The starting design was a 115-residue nanobody (VHH) directed against the UPF0102 protein B5G00_05565 from Eubacteriales. It sat against a helix of the target and the loops around it, with all three of its CDRs in contact. All structures and binding outcomes described here were computed predictions, not measurements.

Target sequence: MTGGRKGPDSSKKIGSRYEQAAADFLQDRGYKILERNFRCPAGEIDIIAREGEYLCFLEVKFRSEKDRGTPQEAVNGRKQRRISRAALYYMMKNGLSDTTPCRFDVVGILPEKTTLIKNAFSFKR

Starting design: QLQLVESGGGLVQAGGSMRLSCAASRNIAEDVVGWHRQAPGKQRELVAKIYDDATNYADSVKGRFTISRDNTKNTVYLQMNSLKVEDTAVYYCAARDFLRARLYWGQGTQVTVSS

Predicted starting complex, target first:
């Protein structure tokens, strides 16, 4: 009778599974994962990766099918500002040039599929 | 729309110290600000940069130079210690405004390190 009972960290395990699924999806598509769950005083970034010449800063969104919208609707302006600031912080800490080609991408995870929106937004203040 | 004015350069003996200042005509707290230098016959190179409290330095100056900022004065500083003759160059302040996608330069200040 214990098989149907969830443990105290089952929501955390589900979130970790989706984060790992996003990482696996990106690796299958030629992304080289550099860092996950980057946090700094300016903000946070779910995944940092390289794809081709681009340094990519990715937000992972867990969505239902009826929540689909434009790239801007996937990540609100306040979140875009926090990601943008964290990206600058990351590039500074890692000695990257301010001319480094970079991009902000969004990975949408639905129950039965994963979507990727490349260049979902630009740097935002 | 952004003016940057460097000051504090001059002649200093090797082993000495000097502090450069970069005064901005507007608030630069959200900009990436840095110091570059160009020695005679050489290409301009990054020396140090700062954003928020994150800093980065060229390998040639690590441990000797410190970049800092005072946002109440819209000023960024470069403290240069243990100066070497090879540090002789014109030092330029630069700021990148990512909102406007623009890079601004000062006119430069000469630093000469004598042996």

Residues are numbered sequentially along each chain, not by an antibody scheme. The binder's CDR2 covered the helix: Y51 lay against target L88, Y89 and M92, A54 touched the last two, and D53 hydrogen-bonded to target Y89. Binder K49 and, from CDR1, V32 also met target M92, and K49 donated a hydrogen bond to the backbone of target L96.

Charged pairs flanked this largely hydrophobic center. In CDR1, binder E30 and D31 formed salt bridges with target R85 and R125, respectively. In CDR3, binder R96 paired with target D98, while binder F98 rested on target L88 and binder L99 on target R125.

## Candidate 1: R96→K

With R96→K applied, predicted binding to the target was maintained. The CDR3 arginine had lain against target D98 and formed a salt bridge with it, whereas the shorter lysine kept the charge but only grazed that residue. The pairing therefore seemed to contribute little, and the starting design remained the running best.

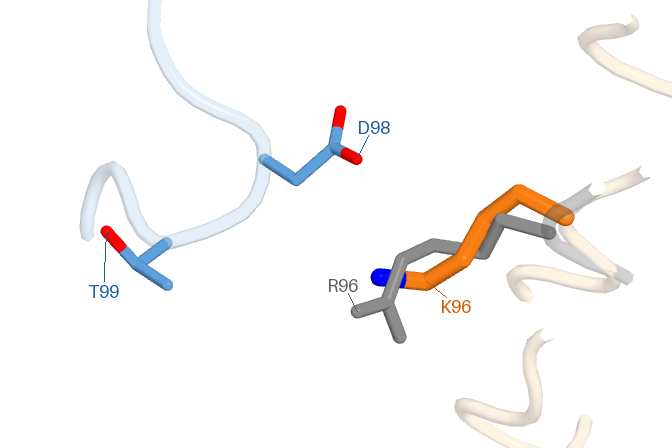
R96→K beside target D98 and T99, with the old side chain in gray, the new one in orange and the target's residues in blue. The close-ups each come from a single predicted structure, whose polar contacts are dashed; some don't hold up in repeat predictions, and the text doesn't count them.

## Candidate 2: L99→W

The L99→W variant showed essentially unchanged binding in the prediction. Leucine at this CDR3 position had touched target R125, and the much larger tryptophan spread over target S84, L88, F123 and K124 as well. However, binder R100 now sat close to target R125, and repulsion between the two positive charges may have offset the added contact. The mutation was not kept.

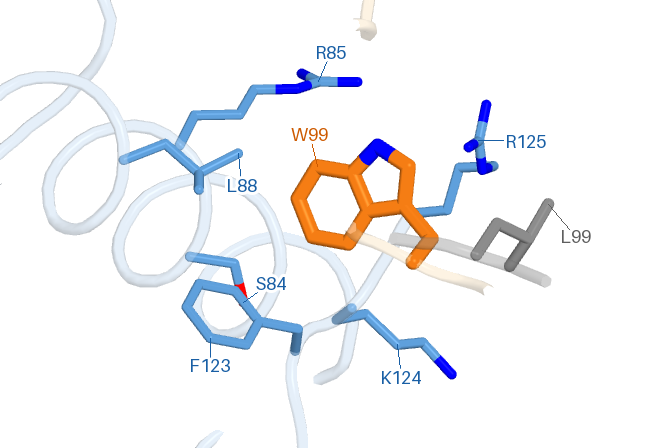
L99→W among target S84, R85, L88, F123, K124 and R125.

## Candidate 3: D31→Y + D52→Y

The predicted effect of D31→Y + D52→Y was to strengthen binding. In CDR2, D52 had hardly reached target Y89, but tyrosine lay against it and against target loop residues P41 and A42. In CDR1, Y31 gave up the salt bridge to target R125 and found no lasting partner. Binder E30 also lost touch with R125, and binder K49 lost its hydrogen bond to the target backbone.

An aromatic ring suits a surface of proline, alanine and tyrosine, which offers a plausible explanation, although the two mutations were not tested separately. Both were carried forward in the new running best.

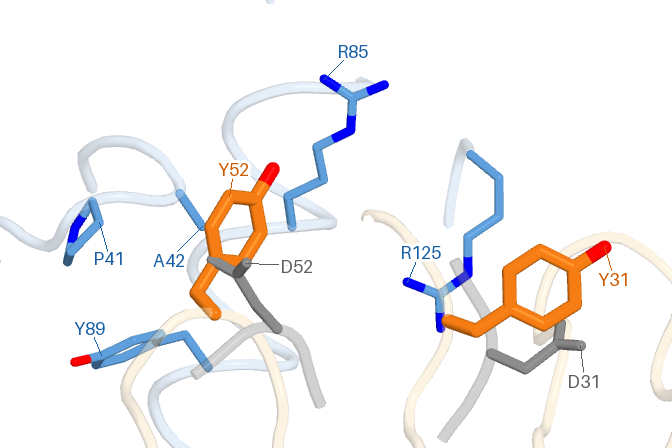
D52→Y and D31→Y with target P41, A42, R85, Y89 and R125.

## Candidate 4: N56→D + R96→K

N56→D + R96→K was computed to be binding-neutral. At CDR2 position 56, aspartate only brushed target M92 and G95, as the similarly sized asparagine had. Lysine at binder position 96 retained the salt bridge to target D98 this time, though without the arginine's close packing. The interface changed little, and neither mutation was adopted.

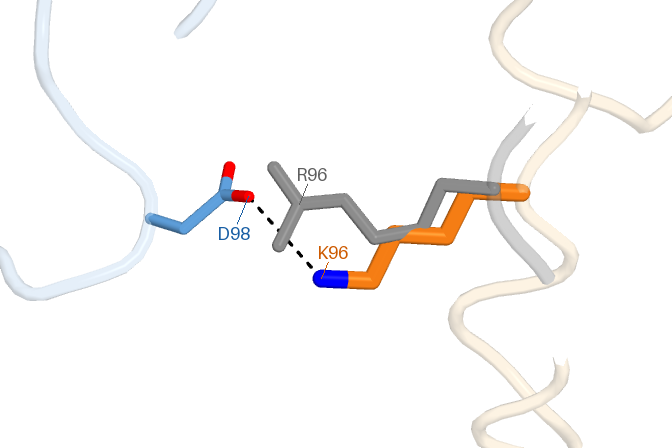
R96→K next to target D98.

## Candidate 5: E30→D + V32→I

When E30→D + V32→I was modeled, the stability of the complex was about the same. Both CDR1 mutations were conservative. The shorter aspartate preserved the salt bridge to target R85 and settled against its side chain, while isoleucine kept the valine's contact with target L88 but not that with M92. The running best stayed as it was.

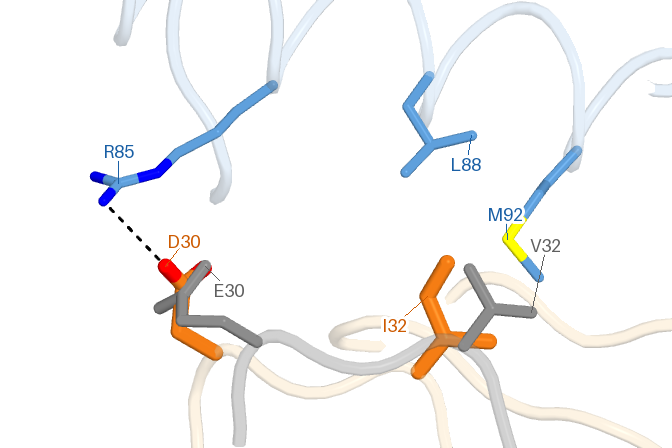
V32→I and E30→D near target R85, L88 and M92.

## Candidate 6: E30→D + N56→R

The binder bearing E30→D + N56→R was predicted to stick to the target better than the running best. Binder position 30 held its salt bridge to target R85. At position 56, arginine lay along target M92 and G95, which asparagine had scarcely reached, and binder L99 gained contacts with target F123 and K124.

Arginine has a long aliphatic stem, so it can supply packing as well as charge. That reach may have helped, but neither mutation was introduced alone. The pair entered the running best together.

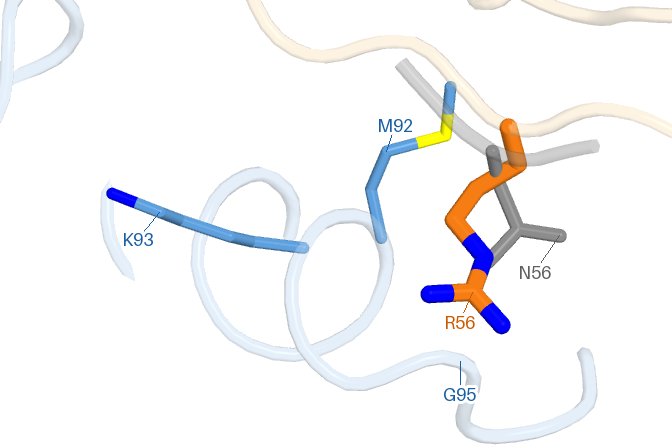
N56→R alongside target M92, K93 and G95.

## Candidate 7: R56→P

With R56→P applied, binding was expected to be reduced. Proline still met target M92 but no longer G95, and binder L99 lost its contacts with target K124 and R125. Proline is short and constrains the backbone, and either property could have disturbed the fit of CDR2 at the end of the target helix. Arginine was retained.

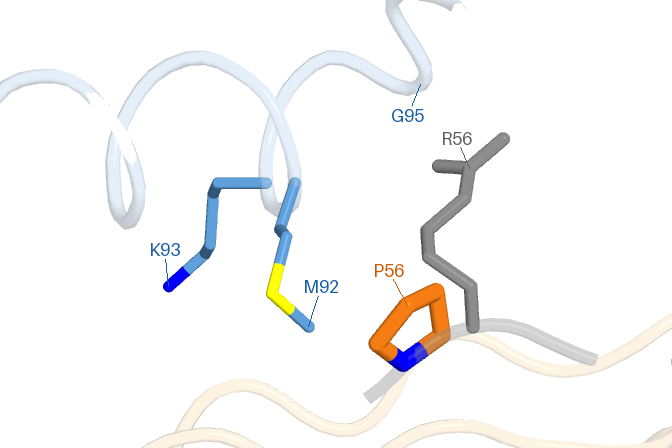
R56→P with target M92, K93 and G95.

## Candidate 8: Y51→N

The Y51→N variant showed greatly reduced predicted binding. The tyrosine had covered target L88, Y89 and M92 in the middle of the site. With asparagine, the binder could not be placed reliably on the target, so there were no new contacts to read. A small polar amide presumably could not replace a ring on this hydrophobic face, which marked Y51 as a likely anchor. The mutation was discarded.

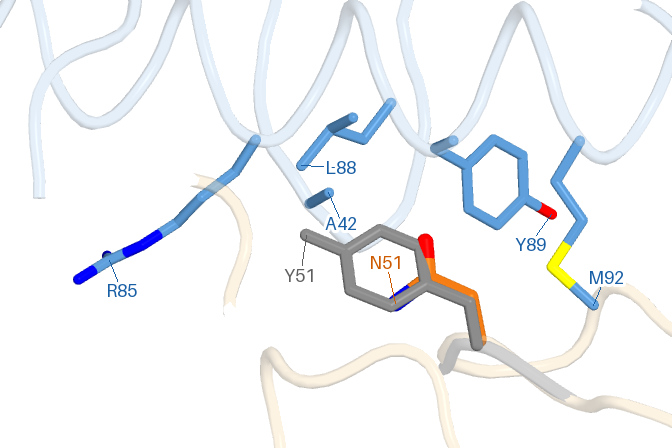
Y51→N shown with target A42, R85, L88, Y89 and M92.

## Candidate 9: I50→N + Y52→R

What I50→N + Y52→R did to computed binding was weaken it severely. Binder I50 had made only glancing contact with target M92, while Y52 had covered target P41, A42 and Y89. Again, no trustworthy arrangement of the complex emerged. Removing the ring may have cost direct contact, and a polar residue at position 50 may have unsettled the nanobody's own packing, but the two effects could not be separated. Neither mutation was kept.

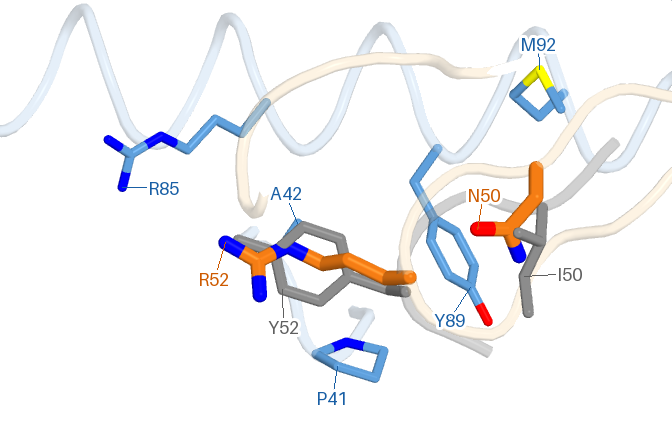
Y52→R and I50→N shown with target P41, A42, R85, Y89 and M92.

## Candidate 10: F98→G

F98→G was a predicted gain for binding. The CDR3 phenylalanine had pressed against target L88 and F123, and glycine all but gave up both contacts. Its neighbors, however, found new partners. Binder D97 formed a salt bridge with target R125, binder R100 hydrogen-bonded to the backbone of target D98, and binder L99 exchanged target K124 and R125 for M91.

Glycine has no side chain and permits unusual backbone angles, so it probably let the whole loop settle more favorably. A residue can thus touch the target and still hold its neighbors back. This candidate became the running best.

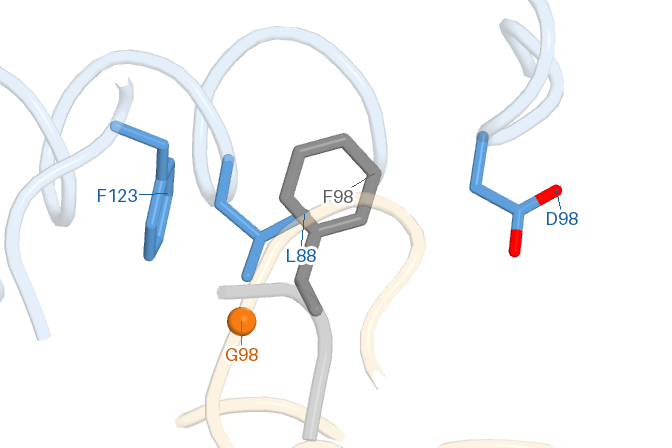
F98→G near target L88, D98 and F123.

## Candidate 11: R56→L + G98→M

When R56→L + G98→M was modeled, the complex was strongly destabilized. Leucine touched target G95 but lost the arginine's contact with M92. Methionine filled the space against target L88 and F123, and CDR3 partly reverted: binder L99 left target M91 for R125, and binder D97 lost its salt bridge. Binder D30 also packed less closely with target R85.

This agreed with the idea that bulk at position 98 hindered the loop, although the mutation at position 56 could have been responsible too. Both were dropped.

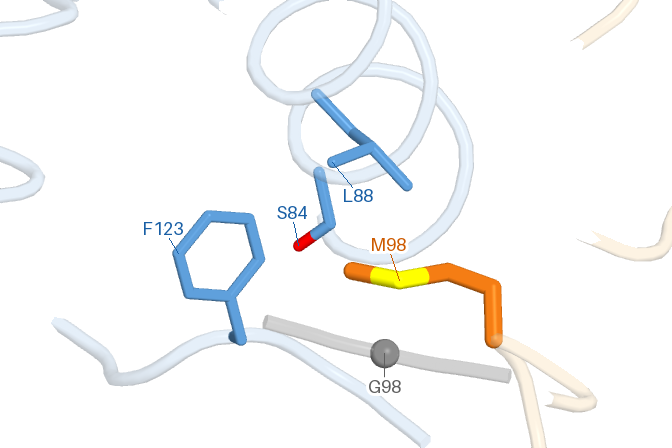
G98→M beside target S84, L88 and F123.

## Candidate 12: Y51→F + D97→E

The binder bearing Y51→F + D97→E was predicted to hold the target about as well as the running best. Phenylalanine preserved the contacts with target L88, Y89 and M92 and added A42 and R85, suggesting that the ring mattered more than the hydroxyl. Glutamate stayed against target R125 without the salt bridge, and binder R100 lost a hydrogen bond to the backbone of target T100. Small gains and losses may have canceled, and the pair was not adopted.

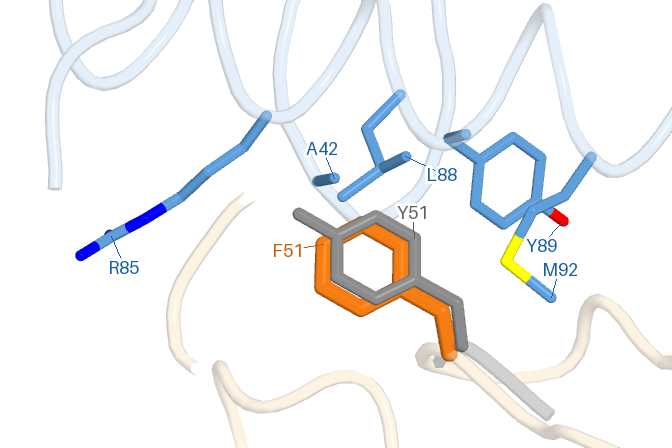
Y51→F among target A42, R85, L88, Y89 and M92.

## Candidate 13: Y51→W + Y52→V

With Y51→W + Y52→V applied, modeled binding was reduced. Tryptophan kept the tyrosine's helix contacts and reached target R85, hydrogen-bonding to its backbone. Valine touched target Y89 but fell short of P41 and A42. Elsewhere, binder D30 gained a salt bridge to target R81 while losing its packing with R85, and binder R100 lost hydrogen bonds to the backbone of target D98 and T100. Either the larger ring or the uncovered target loop could explain the decline, and the running best stood.

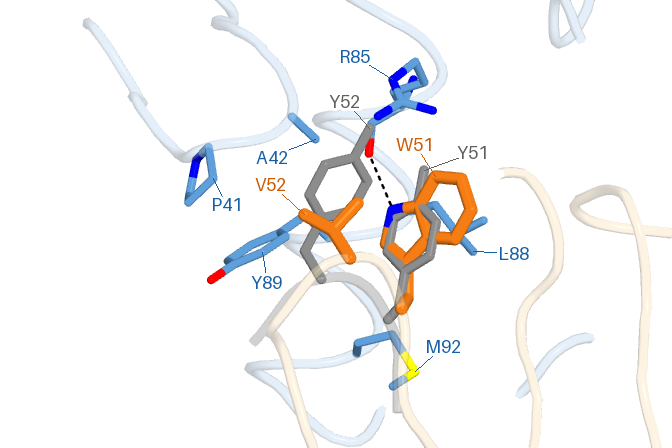
Y51→W and Y52→V with target P41, A42, R85, L88, Y89 and M92.

## Candidate 14: D97→Y

The D97→Y variant showed no appreciable change in predicted binding. The CDR3 aspartate's salt bridge to target R125 disappeared, but tyrosine still lay against that residue, made a backbone hydrogen bond with it and hydrogen-bonded to target R85. Neutral polar contacts could apparently stand in for the charge pair. The running best kept its aspartate.

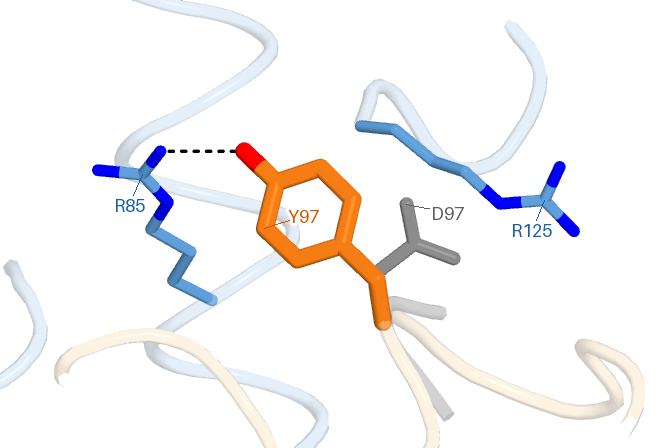
D97→Y next to target R85 and R125.

## Candidate 15: Y52→K

The computed effect of Y52→K was to weaken binding. Lysine maintained contact with target A42 and Y89 but lost P41. Because this mutation came alone, it showed that the side chain at position 52 mattered in its own right. A flexible, charged chain probably covered the patch less well than a flat ring, and tyrosine was retained.

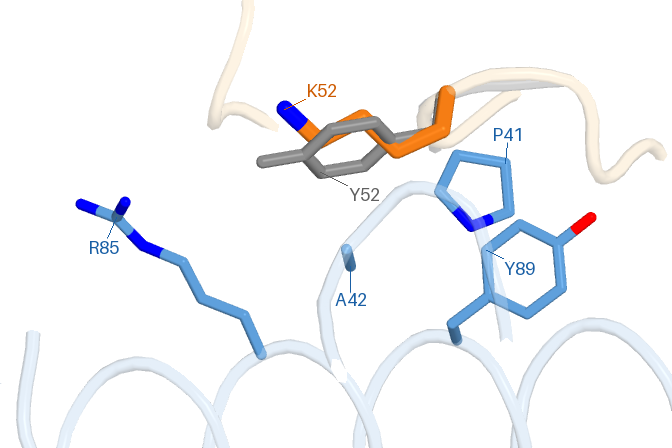
Y52→K near target P41, A42, R85 and Y89.

## Candidate 16: Y51→F + R96→Y

Y51→F + R96→Y was a loss for predicted binding. Phenylalanine again added target A42 and R85 to the contacts of position 51. Tyrosine at binder position 96 abandoned the salt bridge with target D98 and instead lay against target R125, hydrogen-bonding to its backbone.

The whole binder shifted. Its Y52 gained a hydrogen bond to target R85 and its D53 a salt bridge to target K93, but its D30, V32 and R56 lost their packing with target R85, L88 and M92, respectively. The shift may have cost more than it gained, though it could not be assigned to either mutation alone. Neither was carried forward.

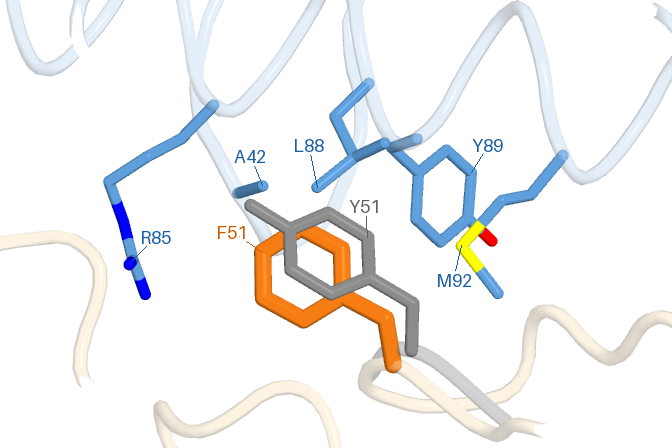
Y51→F alongside target A42, R85, L88, Y89 and M92.

## The final design

The best design overall was candidate 10, which carried E30→D + D31→Y + D52→Y + N56→R + F98→G relative to the start. It was predicted to bind far better than the starting design, and its interface was modeled with confidence.

Final design: QLQLVESGGGLVQAGGSMRLSCAASRNIADYVVGWHRQAPGKQRELVAKIYYDATRYADSVKGRFTISRDNTKNTVYLQMNSLKVEDTAVYYCAARDGLRARLYWGQGTQVTVSS

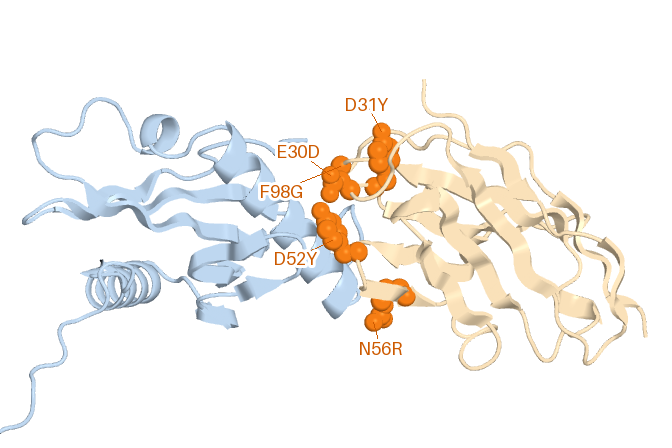
The whole final complex, with the target in pale blue, the binder in pale orange and the side chains that differ from the start as orange spheres.

## What this target wants from a binder

The predictions favored a pair of aromatic residues in CDR2. Binder position 51 needed a ring over target L88, Y89 and M92, with phenylalanine apparently tolerated in place of tyrosine, and position 52 did best with tyrosine across target P41, A42 and Y89. Nearby, binder D53 hydrogen-bonded to target Y89, and a long arginine at position 56 spanned target M92 and G95.

In CDR3, the predictions favored glycine at position 98, with binder L99 against target M91 and F123 and binder R100 hydrogen-bonded to the backbone of target D98, T99 and T100. The surrounding salt bridges appeared more forgiving: either acid at binder position 30 paired with target R85, lysine could replace R96 opposite target D98, and tyrosine could replace D97 at target R125.

The models argued against a small polar residue at binder position 51, lysine at 52, proline at 56 and bulk at 98. Other nonaromatic residues at 52, asparagine at 50, tryptophan at 51, leucine at 56 and tyrosine at 96 also warranted caution, although each was seen only alongside a second mutation.